# A minibinder against a SnoaL-like domain

The starting design was an 88-residue minibinder that laid a β-sheet against a SnoaL-like domain-containing protein from unclassified Candidatus Saccharibacteria.

Target: MSSNGKFDIKNLKRAWESGDVSQLMANYAEGFKQTEMDASTPPSNPRLRTRQQFADVVESGLARGAKMTLSNLVPGQKQAAYGFSCLMPSGVKMVGNTILELKNGKIIKDTTVQVLDK

Starting design: MEESEKYEIVSADAYGPLDNGLLYLIVIARRKADNDSVFMDAESDKDGKVYKVYDVLYPKDNKRRDLNKELGGKSLAEVLDILDELVA

The two are predicted to dock like this:
Amino acid sequence: MSSNGKFDIKNLKRAWESGDVSQLMANYAEGFKQTEMDASTPPSNPRLRTRQQFADVVESGLARGAKMTLSNLVPGQKQAAYGFSCLMPSGVKMVGNTILELKNGKIIKDTTVQVLDK
Amino acid sequence: MEESEKYEIVSADAYGPLDNGLLYLIVIARRKADNDSVFMDAESDKDGKVYKVYDVLYPKDNKRRDLNKELGGKSLAEVLDILDELVA
């Protein structure tokens, strides 16, 4: 058992930037849920994803060559946060911030607010 | 839900708007004939009409096409029904 209940946001950054979906998803708990908001999915009607739906959309982007960069890392053990940019091969860029809820060293909730940059 | 003859739509997430007022569409679909997955990004309006397809990837065979193809406002189902011709 490699986990000791500690969450390391630098490991999460490495996982995102590696493009390895299996490595990335190891950080996410079975009951994980994402809430994602932008101008087209505002707080009153946000995009909601289960763990599998999140993994699927992440895989679709990473497989097509989307490049994630995490910055402004805020470590913690109950919550953590990071800023990100994601450059799609189309040239579309997504920029945002994510707040994470943690339990037993794994991510149980992701709340993301983002904007698109052309 | 509009239904493609050739593909089942697994998800179609719209983001934006982009600078041109359109939405950026990320699509996961599955070809009915062989259950092969396809990943595609596109631009659509708020009514779901697709005006451009950026790239398409069939991940199982690593078949990739950077189409950057302008379209005349087709529904997503219509785009998927011509997708095999677009990526040929």

The binder's first strand ran beside the target's Arg47 and Arg49. The following loop and second strand covered a hydrophobic patch of Met88, Val92, Met94 and Leu116, while the second through fourth strands met the target helix spanning Asp56 to Arg64.

All structures and outcomes described here were computed rather than measured. Each mutant was built from the working design, the best one so far, and compared with it.

## The first strand and the hydrophobic patch

Y15S/D19Q/F39V altered three binder sites. Tyr15 had hydrogen-bonded to the target's Glu36 and Arg49 and rested on Arg47, Met94 and Leu116; Asp19 had touched Lys118; and Phe39 had covered the helix. With these mutations, predicted binding declined sharply. Ser15 kept only Leu116, and Val39 only Ser60 and Arg64. New hydrogen bonds from Gln19 apparently could not offset the loss of two aromatic rings.

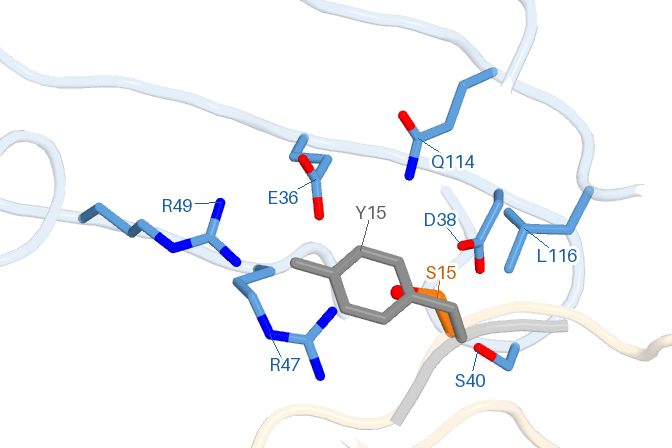
Y15S near the target's Glu36, Arg49 and Leu116, with the old side chain gray, the new one orange and target residues blue. Here and below, any dashes link polar atoms that lie close in one sampled model; only those that persist from model to model count as bonds in the text.

L18H/Y54W replaced the loop leucine lying on the target's Val92, Leu116 and Lys118, and a fourth-strand tyrosine touching Ser90. Introducing the pair greatly lowered predicted binding. Trp54 still met Ser90, but His18 lost Lys118. A polar ring may have suited the hydrophobic patch poorly, though either mutation could have been responsible.

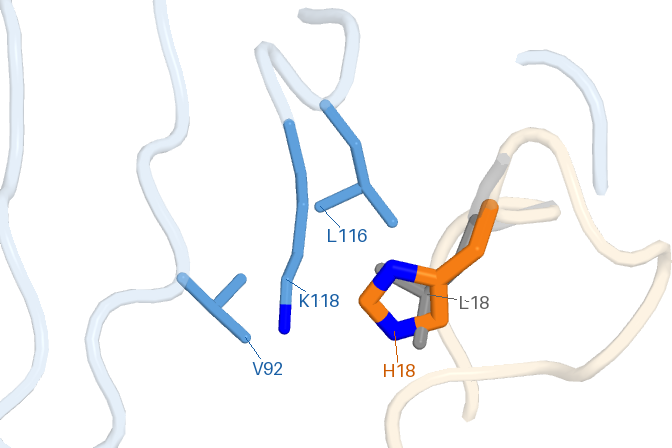
L18H beside the target's Val92, Leu116 and Lys118.

Y54N changed only the tyrosine against the target's Ser90. In modelled binding, this mutant was inferior to the working design. Asn54 retained the contact, but the binder's Leu18 slipped off Leu116, suggesting that the ring had helped seat its neighbors.

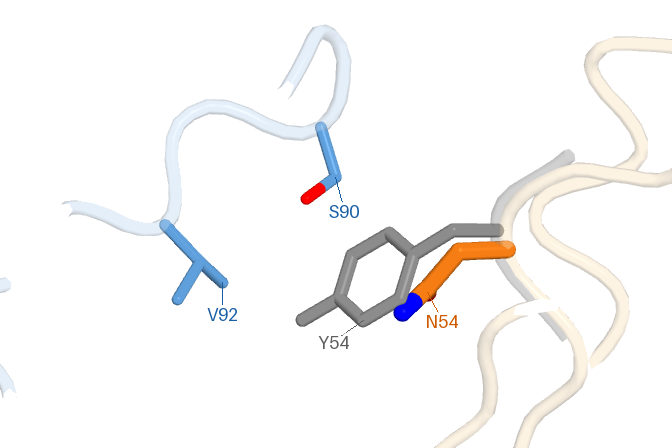
Y54N beside the target's Ser90 and Val92.

A14R/Y15H changed an alanine whose backbone bonded to the target's Ser40 and Arg47, along with the tyrosine bridging Glu36 and Arg49. The predicted grip was looser than before. Arg14 preserved the backbone bonds, while His15 reached Gln114 but lost Glu36, Arg47 and Arg49. The shorter ring, or an added positive charge near the target's arginines, might have been the cause.

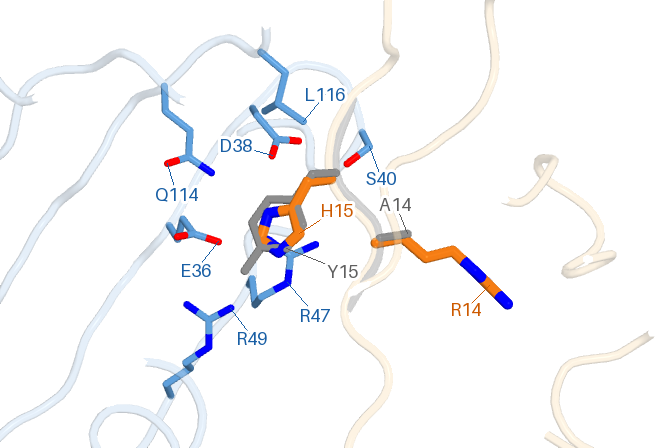
A14R/Y15H near the target's Glu36, Ser40, Arg47 and Arg49.

D13P/L57I replaced the aspartate salt-bridged to the target's Arg47 and Arg49, and a fourth-strand leucine resting on Ala63 and Arg64. Computed binding fell steeply. Pro13 merely touched Arg47, and Ile57 lost Ala63. The missing charge pairs were a likely cause, and proline also fits poorly in most strands.

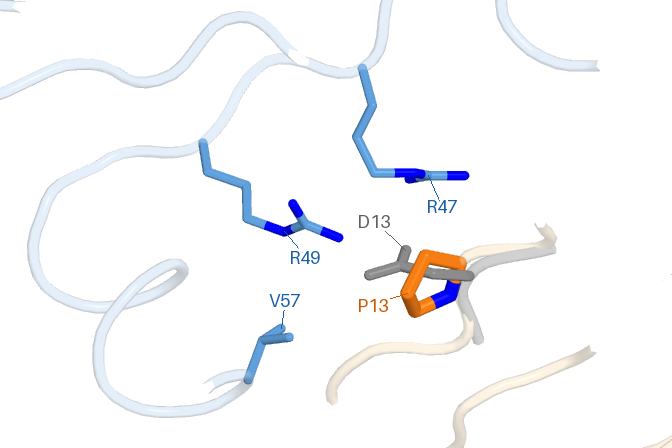
D13P with the target's Arg47, Arg49 and Val57.

Y15E/F39V again replaced the binder's Tyr15, between the target's Glu36 and Arg49, and Phe39, on the helix. Introducing both cut predicted binding severely. No reliable bound arrangement emerged, so contacts could not explain the result, although a glutamate might have been repelled by Glu36.

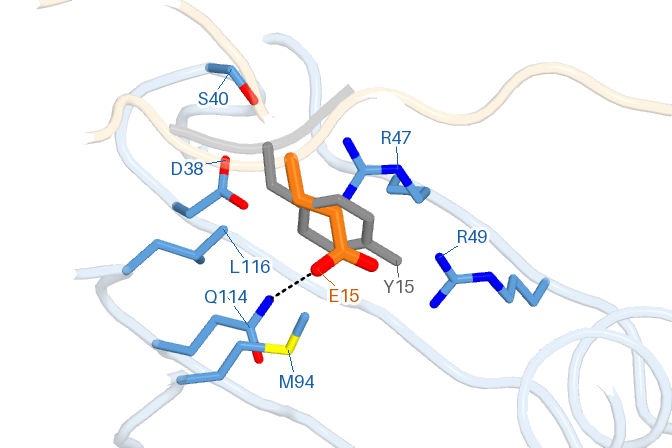
Y15E near the target's Asp38, Arg47, Arg49 and Leu116.

L18W enlarged the residue lying on the target's Val92, Leu116 and Lys118. The mutant was predicted to bind less well than the working design. Trp18 kept all three partners, but the binder's Tyr15 lost Leu116 and Tyr24 lost its hydrogen bond to Ser90. The indole had probably crowded a space that fitted leucine.

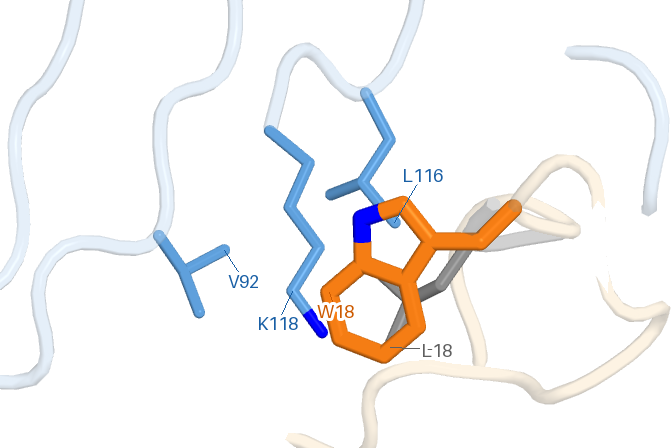
L18W against the target's Val92, Leu116 and Lys118.

Y54G removed the side chain touching the target's Ser90. The modelled grip was far looser than before. Gly54 made no lasting contact, the binder's Leu18 left Val92, and Phe39 shifted along the helix. Glycine may have both loosened the strand and deprived nearby side chains of support.

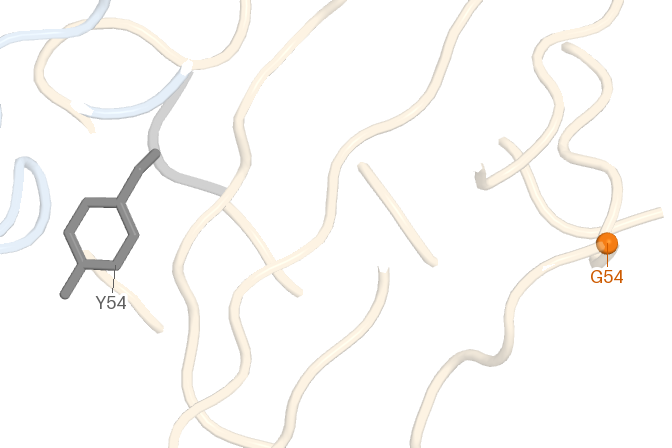
Y54G, with the old binder laid onto the new pose and no target residue close enough to be drawn.

## The central sheet and the target helix

Y24R/D41L changed two central residues. Tyr24 had covered the target's Met88, Val92 and Met94 and bonded to Ser90, while Asp41 had formed a salt bridge with Arg64. With both replaced, predicted binding dropped sharply, and the complex could not be modelled with confidence. Placing a charge on the hydrophobic patch and removing an acid from Arg64 were both plausible liabilities.

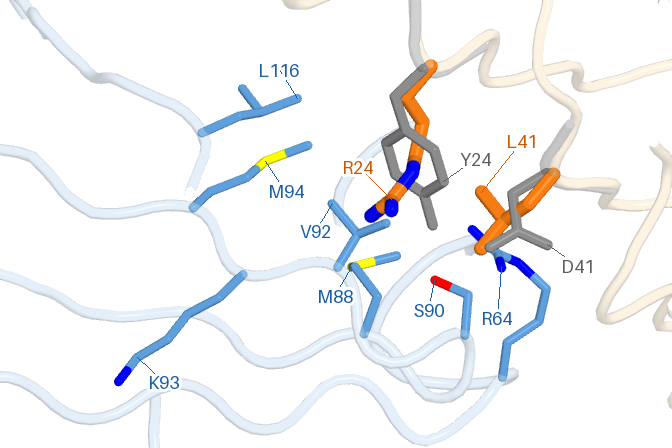
Y24R/D41L laid onto the earlier design's pose, near the target's Arg64, Met88, Val92 and Met94.

A14M lengthened the first-strand residue whose backbone bonded to the target's Ser40 and Arg47. Introducing it left predicted binding essentially intact. Met14 made the same bonds, suggesting that this position worked mainly through its backbone.

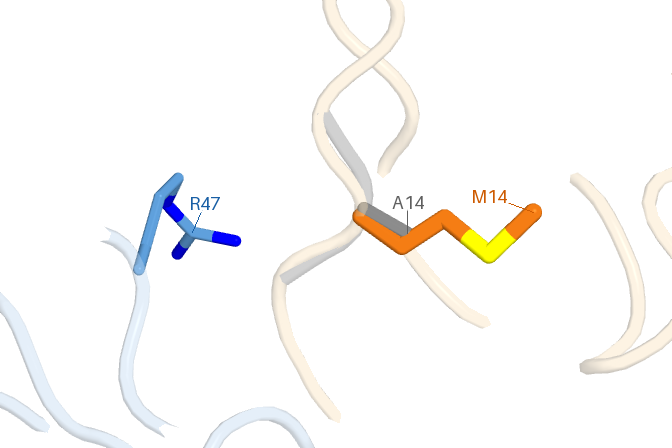
A14M beside the target's Arg47.

D13N/I26V neutralized the partner of the target's Arg47 and Arg49 and shortened a second-strand isoleucine that only grazed Val57, Ser60, Arg64, Met88 and Met94. In computed binding, the mutant fell below the working design. Val26 remained marginal, Asn13 formed no salt bridges, and the binder's Tyr15 lost Glu36. Since asparagine nearly matches aspartate in shape, the missing charge seemed the likelier cause.

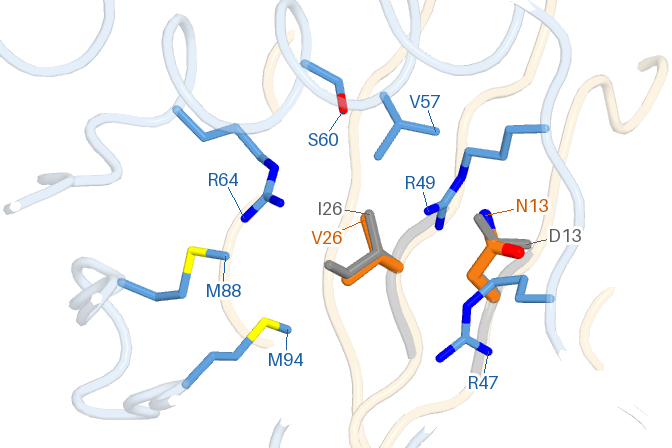
D13N/I26V with the target's Arg47, Arg49, Ser60 and Arg64.

I26E put an acid in place of that same lightly engaged isoleucine. The predicted grip was tighter than before. Glu26 formed a salt bridge with the target's Arg64, joining the binder's Asp41 and Asp55, and this apparently outweighed the loss of the bond from Tyr24 to Ser90. The mutant became the working design.

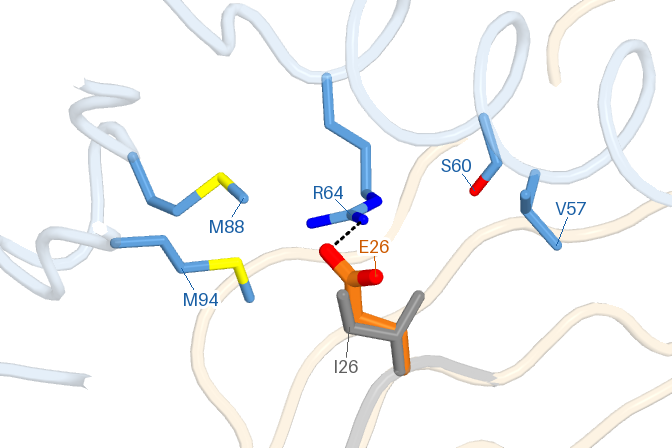
I26E among the target's Val57, Ser60, Arg64, Met88 and Met94.

## The flanks of the sheet

Y15K/L57V replaced the tyrosine bonded to the target's Glu36 and Arg49, and the leucine on Ala63 and Arg64. When these were introduced, predicted binding improved. Lys15 formed a salt bridge with Glu36 and kept Leu116, despite lying near the like-charged Arg49, and the binder's Val57 retained both helix contacts. Unlike serine, histidine or glutamate, lysine offered a long chain with a positive tip, which may have suited the site, though its contribution was not isolated. Both mutations were carried forward.

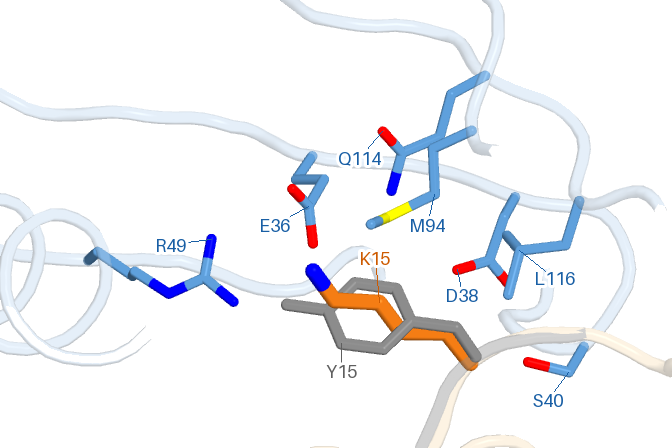
Y15K near the target's Glu36, Arg49 and Leu116.

V57Y/R64E changed the binder's Val57, on the target's Ala63 and Arg64, and the binder's own Arg64, a loop residue then touching Pro89. Introducing them lowered predicted binding. Tyr57 touched only Ala63, Glu64 found no stable partner, and Glu26 lost its packing against the target's Arg64. The bulky ring may have disturbed the cluster around that arginine.

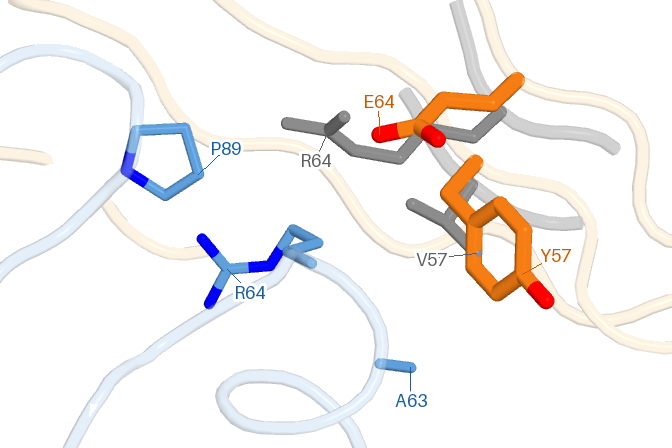
V57Y/R64E near the target's Ala63, Arg64 and Pro89.

Y24F/Y54N/P59K altered three binder residues. Tyr24 by then bonded to the target's Arg64 and lay on Val92 and Leu116, Tyr54 touched Ser90 and bonded to Lys118, and Pro59 had no consistent contact. In modelled binding, the mutant was superior to the working design and replaced it. Phe24 added Met88 to its packing, Asn54 kept Ser90, and Lys59 paired with the target's Glu59. Y54N alone had been unfavorable earlier, so the other mutations or the changed background probably compensated for it.

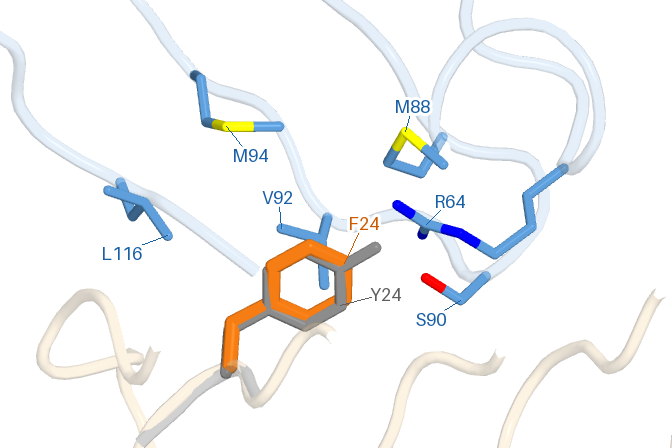
Y24F among the target's Arg64, Met88, Val92 and Leu116.

F24Y/E43R restored the hydroxyl to the ring on the target's Met88, Val92 and Leu116, and reversed the charge of a third-strand glutamate now paired with Lys118. The predicted grip was looser than before. Tyr24 traded Met88 for a hydrogen bond to Arg64, Arg43 made no sustained contact, and the binder's Leu18 lost Val92. Weaker packing and the broken salt bridge could each have contributed.

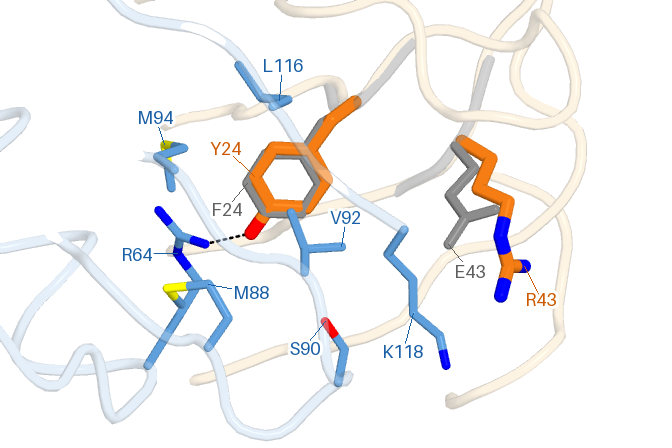
F24Y/E43R near the target's Arg64, Met88, Val92 and Lys118.

## The interface as a whole

The best design carried Y15K/Y24F/I26E/Y54N/L57V/P59K. Its interface was modelled with confidence, and it was predicted to bind far better than the starting design.

Best design: MEESEKYEIVSADAKGPLDNGLLFLEVIARRKADNDSVFMDAESDKDGKVYKVNDVVYKKDNKRRDLNKELGGKSLAEVLDILDELVA

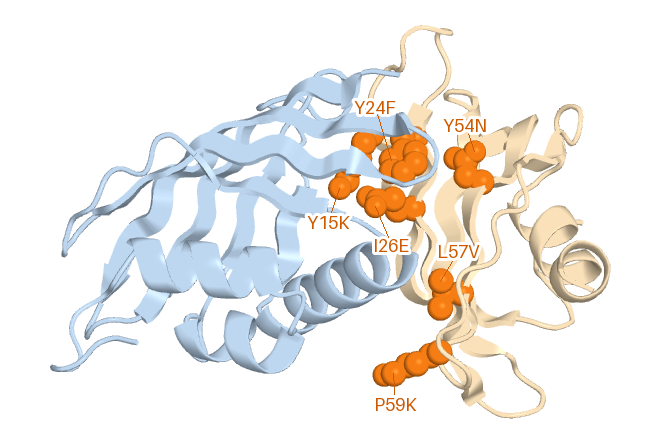
The whole final complex, with the target pale blue, the binder pale orange and side chains that differ from the start as orange spheres.

The predictions favored a nonpolar core ringed by complementary charges. On the binder, Leu18 and Phe24 covered the target's hydrophobic patch, while Ile28, Phe39 and a compact Val57 lay along its helix. Acids were preferred at binder position 13, facing Arg47 and Arg49, and at 26, which joined Asp41 against the target's Arg64; Glu43 met Lys118. Lysines at 15 and 59 answered the target's Glu36 and Glu59, though both arrived alongside other mutations. Binder positions 14 and 16 supplied backbone hydrogen bonds, and 14 tolerated methionine.

The predictions disfavored tryptophan at binder position 18 and glycine at 54. With less certainty, because the mutations came in groups, they also argued against removing the acids at 13, 41 or 43, shrinking Phe39, placing a short or acidic residue at 15, charging 24, or adding bulk at 57.